User: The target is a curculin-like lectin family protein from Pentapetalae, possibly a single domain of it.

Target sequence: MTDCNDTGKSSWPELVGINSQVAAHIIAKENPKVSVQIVKEGIMVTMDFRCDRVRVWVDKYGIVKMMPQIG

Starting nanobody, numbered sequentially along the chain: DVQLVESGGGLVQPGGSLRLSCAASGRSFSTLIFGWFRQAPGKEREFVVAINSDGRTDDAVSLEGRFTISRDNAKNTVYLQINSLRPEDTAVYYCASDRIDYVDLGLGLEDADYWGQGTLVTVSS

Computed backbone of the complex, before any changes:
Amino acid sequence: MTDCNDTGKSSWPELVGINSQVAAHIIAKENPKVSVQIVKEGIMVTMDFRCDRVRVWVDKYGIVKMMPQIG
Amino acid sequence: DVQLVESGGGLVQPGGSLRLSCAASGRSFSTLIFGWFRQAPGKEREFVVAINSDGRTDDAVSLEGRFTISRDNAKNTVYLQINSLRPEDTAVYYCASDRIDYVDLGLGLEDADYWGQGTLVTVSS
């Protein structure tokens, strides 16, 4: 149900405040099992949970606003 | 862990149209981005068109909008529609995919993690 077996690193609190493309490259490099999607503030997304996805929420300047994490 | 298989290539007459397919497997299709590249004999591989996970597309300006990418998440397939074919469009066409939603899809996909083996398109002279 909630089991994301063997997913490796699952959160990146250190990337808040970083440029989104830099953050995305770091995430993809540190966890090869995930895809990275950039989500601009104000955009609606699905409420599903995925073990193979990291959403990176960014402001209008492309800066990471929330801790990226698997979900 | 992603496998890409192109199909639909063949011999076509100038002015004709062709639709290429790229079937993807091995990872959740809906989270991936895709692009098409081509390589003519003796030339470097060049970017044609790309689509990200939410449907945004980038295309090579020099191709005059003759190349259109689309994706069908239900069929795990990406398509390339080629219209008004010219002899200079003769090339091996490659499907590429990656896990990152790049700002510039063409530049990002130059170093994509996943590539198909290609499908040959020949436009008769």

Expert: Every structure and outcome here reflects a computed view of the interface, not a laboratory measurement.

User: What happens with tyrosine in place of both Arg27 and Val103 on the binder?

Expert: The predicted effect is positive, making this the running best. In CDR1, Arg27 hydrogen-bonds to the backbone of target Pro32 and Lys33, which Tyr27 only grazes. In CDR3, Val103 rests on target Gln21, while Tyr103 finds no lasting partner. Neighbouring Tyr102 now settles against target Gln21 and Ile38, so the benefit may be indirect.

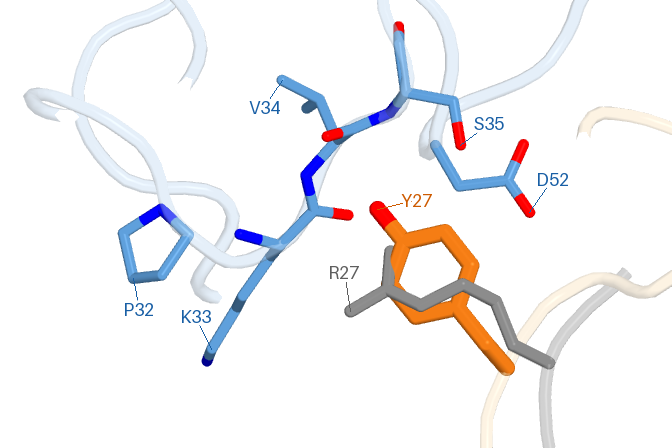
Tyrosine (orange) in place of Arg27 (gray), with target Pro32, Lys33 and Val34 (blue). Dashes in these pictures mark polar contacts in a single prediction; only those that persist from model to model count as bonds in the text.

User: And arginine in place of Ser53, with methionine in place of Tyr102?

Expert: The predicted effect is strongly negative, with no reliable binding pose. Ser53, in CDR2, hydrogen-bonds to target Gln37, and Tyr102 covers target Gln21 and Ile38. Either swap could be responsible.

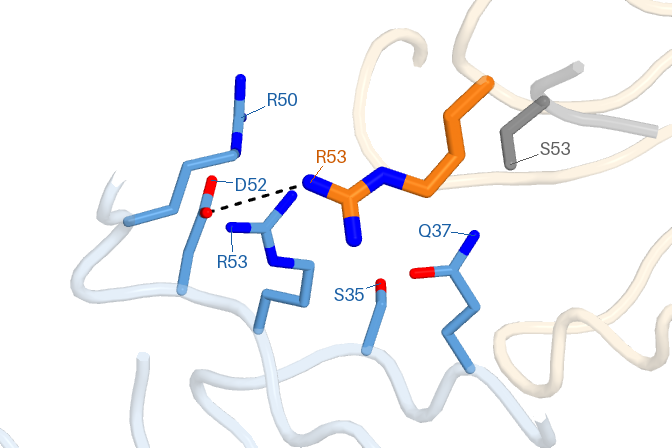
Arginine in place of binder Ser53, near target Gln37, Arg50 and Asp52.

User: What about alanine in place of Ile33, with arginine in place of Ser53?

Expert: This pair has a positive predicted effect and is carried forward. Binder Arg53 trades serine's bond to target Gln37 for a salt bridge and a backbone hydrogen bond with target Asp52, and lies against the target's own Arg53. That charge pairing plausibly offsets the nearby positive charge of target Arg50. Binder Tyr103 also gains a backbone pairing with target Ile38. Position 33 has no stable contact either way, though its swap may contribute.

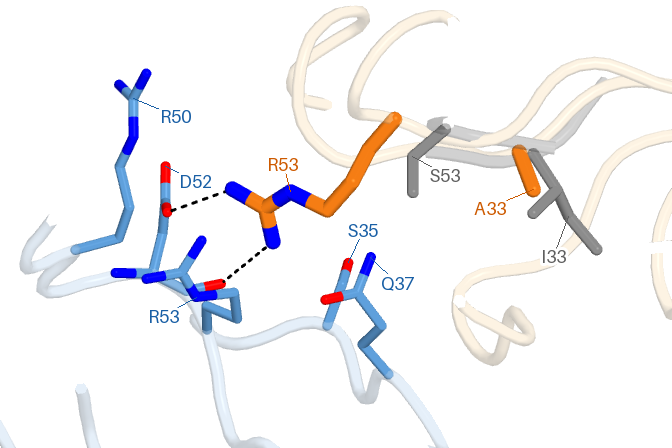
Arginine in place of binder Ser53 and alanine in place of Ile33, with target Arg50, Asp52 and Arg53.

User: Next, isoleucine in place of Thr31, tryptophan in place of Arg53 and aspartate in place of Tyr103?

Expert: The predicted effect is sharply negative, and the pose moves. Ile31 loses threonine's hydrogen bonding to target Ser35, and uncharged Trp53 leans on target Gln37, giving up the salt bridge. Asp103 leaves the largely hydrophobic patch of target Val39, Ile43 and Val45 for Gln21.

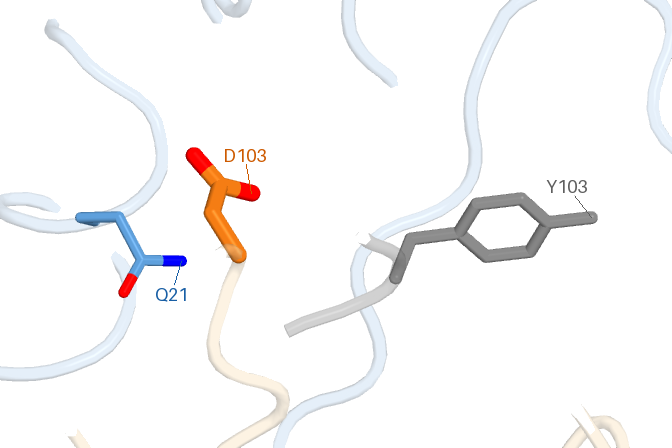
Aspartate in place of Tyr103, by target Gln21, with the old binder overlaid on the new pose.

User: How about tyrosine in place of Arg99 and aspartate in place of Ile100?

Expert: No credible pose emerges, and the predicted effect is heavily negative. Arg99 hydrogen-bonds to the backbone of target Ala28, Asn31 and Val34, a network tyrosine probably cannot reproduce. Ile100 sits against Ala24 and His25 of the target helix, where a charge likely fits poorly.

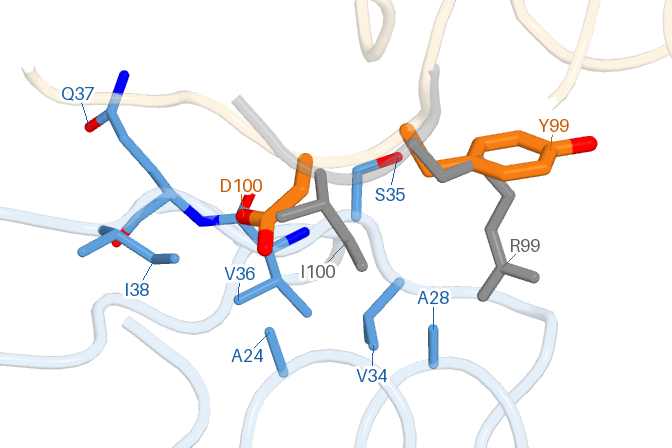
Tyrosine in place of Arg99 and aspartate in place of Ile100, overlaid near target Ala24, Ala28 and Val34.

User: Leucine in place of Tyr102 and phenylalanine in place of Tyr103?

Expert: The predicted effect is very negative, leaving the pose uncertain. Both swaps remove a hydroxyl. Tyr102 hydrogen-bonds to target Gln21, but Tyr103 works through packing and its backbone, which phenylalanine should preserve, so the contacts only partly explain this.

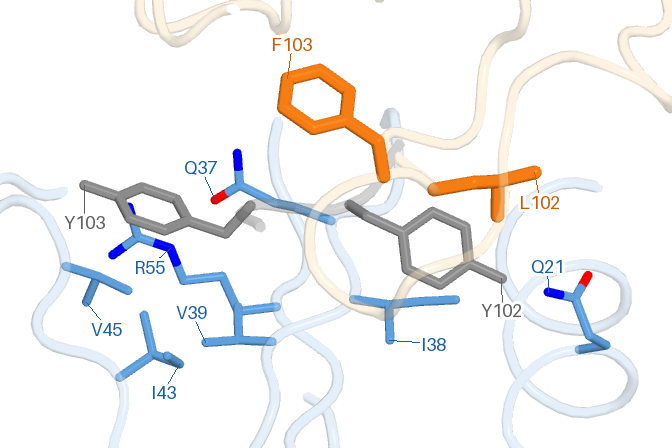
Leucine in place of Tyr102 and phenylalanine in place of Tyr103, overlaid near target Gln21, Ile38 and Val39.

User: What of methionine in place of Tyr102, alanine in place of Leu105 and proline in place of Ala112?

Expert: The predicted effect is strongly positive, and all three swaps join the running best. Met102 drops the bond to target Gln21 but keeps a flexible, nonpolar side chain on Ile38, while binder Asp101 gains a hydrogen bond to target Gln37. Positions 105 and 112 make no lasting target contact, though they may shape CDR3. Methionine was also in the unfavorable second step, so its value may depend on its surroundings.

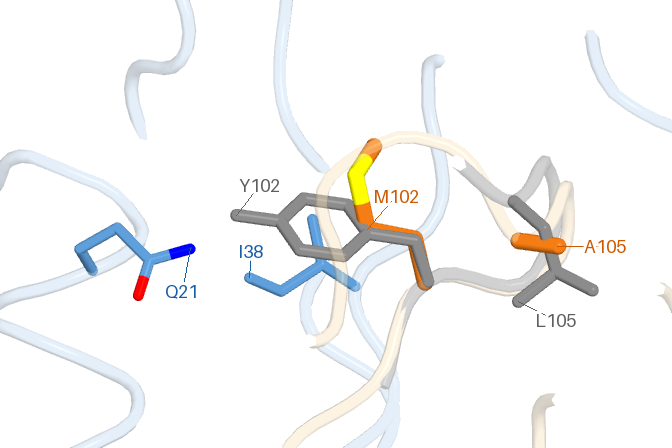
Methionine in place of Tyr102 and alanine in place of Leu105, with target Gln21 and Ile38.

User: Now alanine in place of Tyr27, glycine in place of Arg53 and lysine in place of Tyr103?

Expert: A large negative effect is predicted, without a dependable pose. Tyr27 by now hydrogen-bonds to the backbone of target Pro32 and Val34, beyond alanine's reach. Glycine removes the salt bridge, and lysine brings charge to the hydrophobic patch.

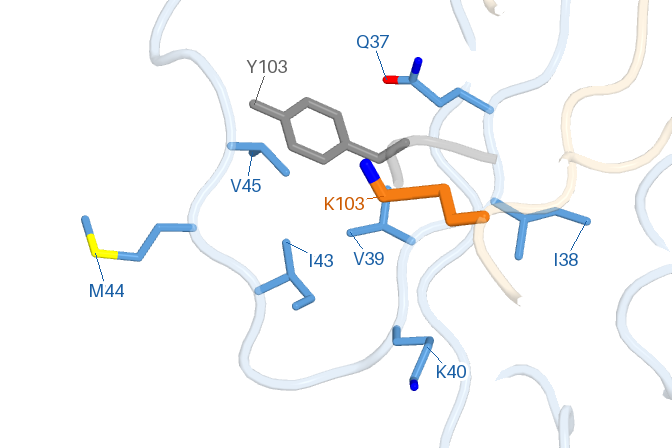
Lysine in place of Tyr103, overlaid near target Val39, Ile43 and Val45.

User: Arginine in place of Tyr27, valine in place of Ile100 and aspartate in place of Tyr103?

Expert: The predicted effect is deeply negative, and the binder cannot be placed reliably. Valine offers the target helix less surface, and aspartate likely suits target Val39 and Ile43 poorly. Arginine's share is unclear.

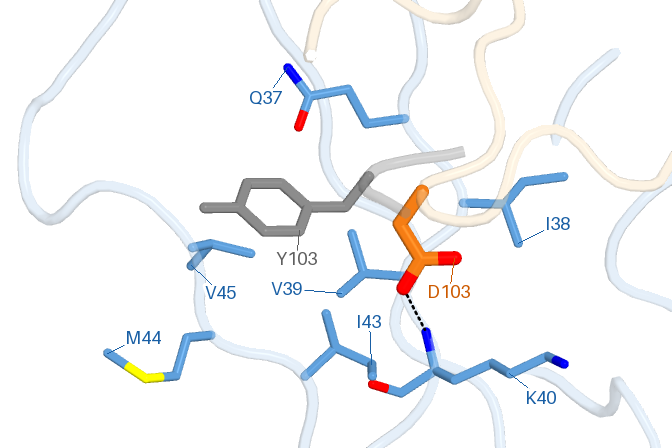
Aspartate in place of Tyr103, near target Val39, Lys40 and Ile43.

User: What about lysine in place of Arg53, asparagine in place of Asp54 and glycine in place of Asp101?

Expert: These have a strongly negative predicted effect, with no settled pose. Both aspartates hydrogen-bond to target Gln37. Asp101 also pairs its backbone with target Val36 and Ile38, which flexible glycine may loosen. Lysine keeps the charge but lacks arginine's flat tip for lying against target Arg53.

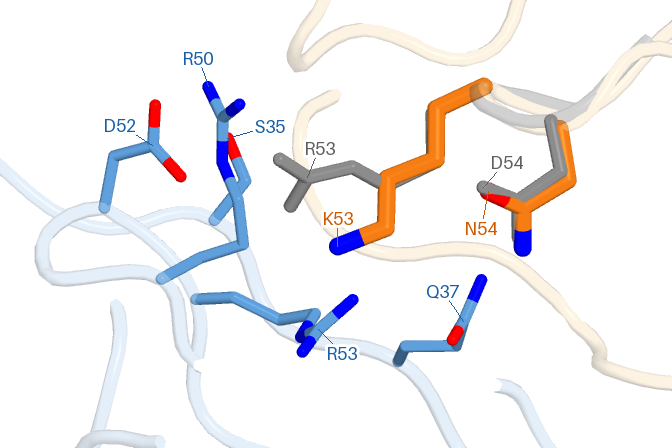
Lysine in place of binder Arg53 and asparagine in place of Asp54, overlaid near target Gln37 and Asp52.

User: And just arginine in place of Tyr27 with aspartate in place of Tyr103?

Expert: The predicted effect is very negative, in a shifted pose. Arg27 still bonds to the target backbone, at Pro32 and Lys33. Asp103 forms a salt bridge with target Lys40, but tyrosine's packing and backbone pairing disappear, as does the bridge from binder Arg53 to target Asp52. The new charge pair apparently cannot compensate.

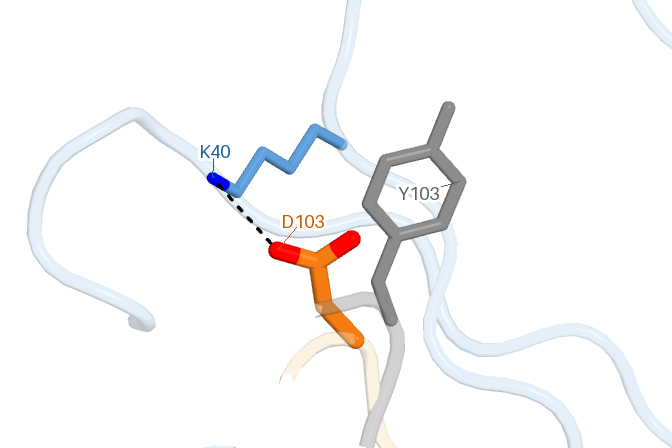
Aspartate in place of Tyr103, by target Lys40, with the old binder overlaid on the new pose.

User: Arginine in place of Tyr27, with tyrosine in place of Met102?

Expert: Here the predicted effect is negative. Arg27 keeps the bond to target Pro32 but misses Val34, while Tyr102 stays on target Ile38 and regains its bond to Gln21. The previous step shares Arg27 and falls further, suggesting that Asp103 is costlier than Tyr102.

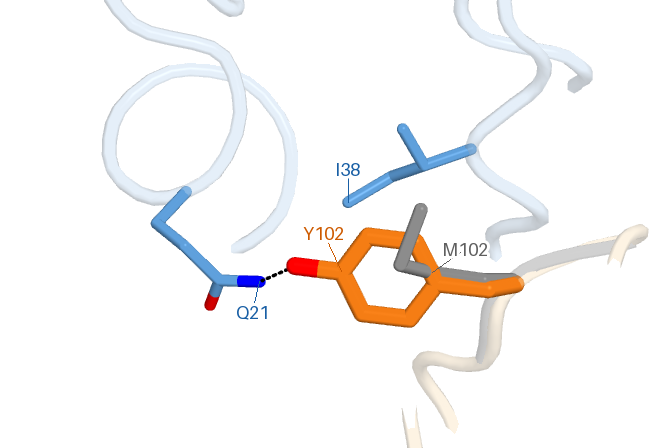
Tyrosine in place of Met102, beside target Gln21 and Ile38.

User: How do serine in place of Thr31, methionine in place of Asp54 and phenylalanine in place of Ile100 fare?

Expert: Their predicted effect is heavily negative, and the pose is unresolved. Serine keeps a hydroxyl for target Ser35 but offers less packing against Asp52. Methionine probably forfeits the bond to target Gln37, and phenylalanine may crowd the helix.

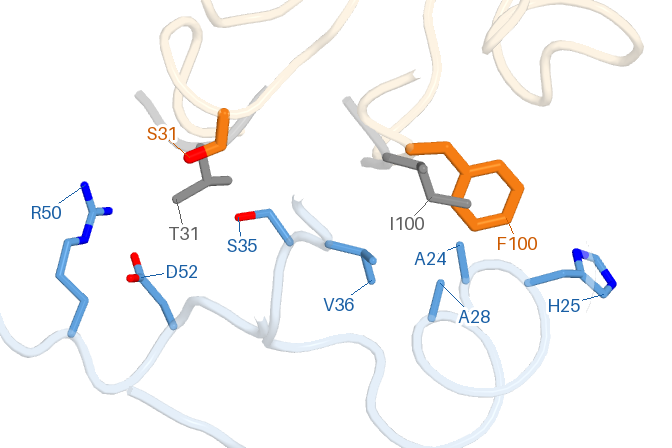
Phenylalanine in place of Ile100 and serine in place of Thr31, with target Ala24, His25 and Ser35.

User: Phenylalanine in place of Tyr27, isoleucine in place of Thr31 and tyrosine in place of Asp54?

Expert: The predicted effect is sharply negative. Lacking hydroxyls, Phe27 merely brushes target Pro32, and Ile31 touches target Asp52 without bonding to Ser35. Tyr54 only skims target Gln37, which also loses its bond from binder Asp101. This face seems to need well-placed polar groups more than bulk.

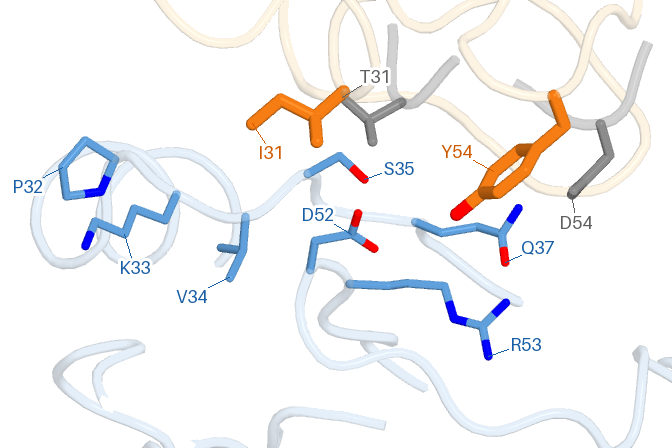
Isoleucine in place of Thr31 and tyrosine in place of Asp54, near target Ser35, Gln37 and Asp52.

User: Then leucine in place of Asp54, histidine in place of Ile100 and leucine in place of Asp101?

Expert: The prediction is a large negative effect, with no trustworthy pose. Neither leucine side chain can hydrogen-bond to target Gln37, and polar histidine may fit against target Ala24 and His25 less well than isoleucine.

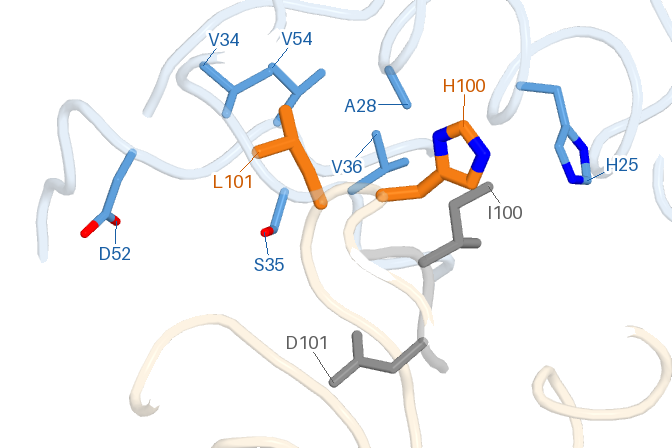
Histidine in place of Ile100 and leucine in place of Asp101, overlaid near target His25, Ala28 and Val36.

User: What about leucine in place of Tyr27, lysine in place of Arg53 and leucine in place of Ile100?

Expert: The predicted effect is strongly negative, and the pose is in doubt. Leu27 has no hydroxyl for the target's Pro32 loop. The other swaps preserve charge or hydrophobicity, though their different shapes could matter.

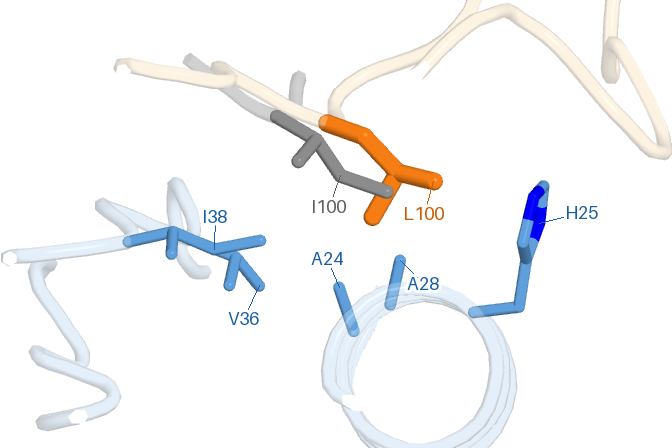
Leucine in place of Ile100, near target Ala24, His25 and Ala28.

User: Phenylalanine in place of Tyr27 and tryptophan in place of Tyr103?

Expert: Together they have a very negative predicted effect and yield no convincing pose. Phenylalanine cannot make tyrosine's bonds to the target backbone, and tryptophan may be too large for the patch around target Val39.

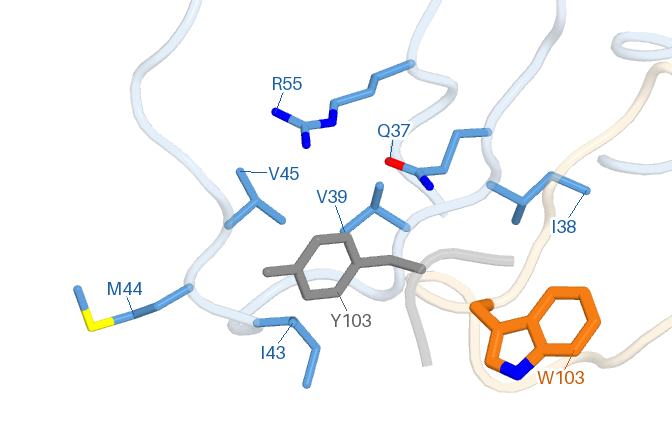
Tryptophan in place of Tyr103, overlaid near target Val39, Ile43 and Val45.

User: And phenylalanine in place of Tyr27, leucine in place of Thr31 and tryptophan in place of Asp104?

Expert: The predicted effect is deeply negative, with no firm placement. CDR1 loses the hydroxyls facing target Pro32, Val34 and Ser35. Asp104 hardly reaches target Ile43, so the contacts say little about tryptophan there.

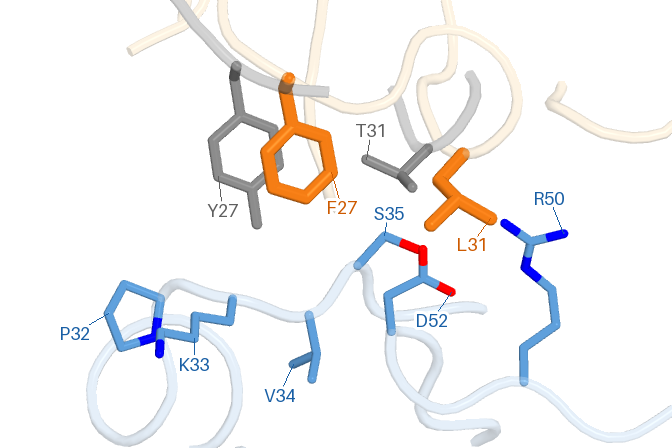
Phenylalanine in place of Tyr27 and leucine in place of Thr31, near target Pro32, Val34 and Ser35.

User: Tyrosine in place of both Arg99 and Met102?

Expert: This gives a heavily negative predicted effect and no reliable pose. Tyr102 has fitted against target Ile38 in other designs, so the likelier cause is losing Arg99's bonds to the target backbone between Ala28 and Val34.

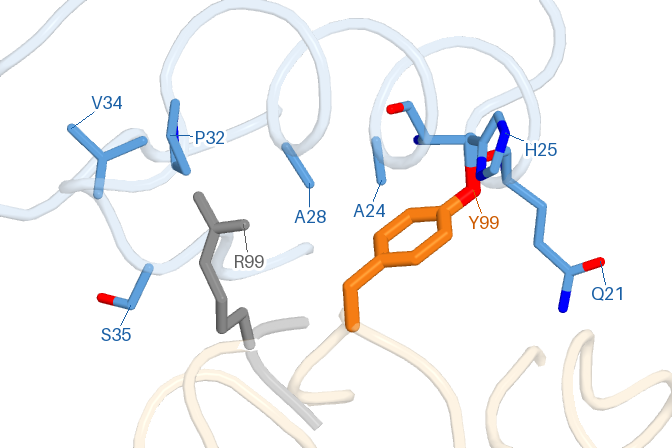
Tyrosine in place of Arg99, near target Ala28, Pro32 and Val34.

User: Which design is best overall?

Expert: The one from the seventh step, with a confidently modelled interface and predicted binding far better than the start's. It carries forward Tyr27, Ala33, Arg53, Met102, Tyr103, Ala105 and Pro112.

Final sequence: DVQLVESGGGLVQPGGSLRLSCAASGYSFSTLAFGWFRQAPGKEREFVVAINRDGRTDDAVSLEGRFTISRDNAKNTVYLQINSLRPEDTAVYYCASDRIDMYDAGLGLEDPDYWGQGTLVTVSS

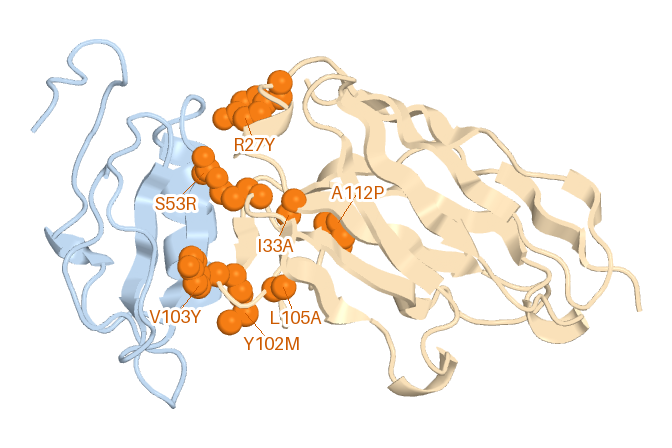
The final complex, with the target pale blue, the binder pale orange and the changed side chains as orange spheres.

User: What does this target want from a binder?

Expert: The predictions favor a CDR3 that pairs its backbone with the target strand at Val36 and Ile38. Along it, they favor arginine at 99 for backbone hydrogen bonds, isoleucine at 100 against the helix, aspartate at 101 for target Gln37, methionine at 102 on target Ile38, and tyrosine at 103 over target Val39, Ile43 and Val45.

Elsewhere, they favor hydroxyls at binder positions 27 and 31, facing the target's Pro32 loop and Ser35, arginine at 53 for target Asp52, and aspartate at 54 for target Gln37.

They disfavor charge at 103, nonpolar replacements for these hydrogen-bonding side chains, and even similar residues at 100. Because the swaps come in groups, each single-position preference remains an inference.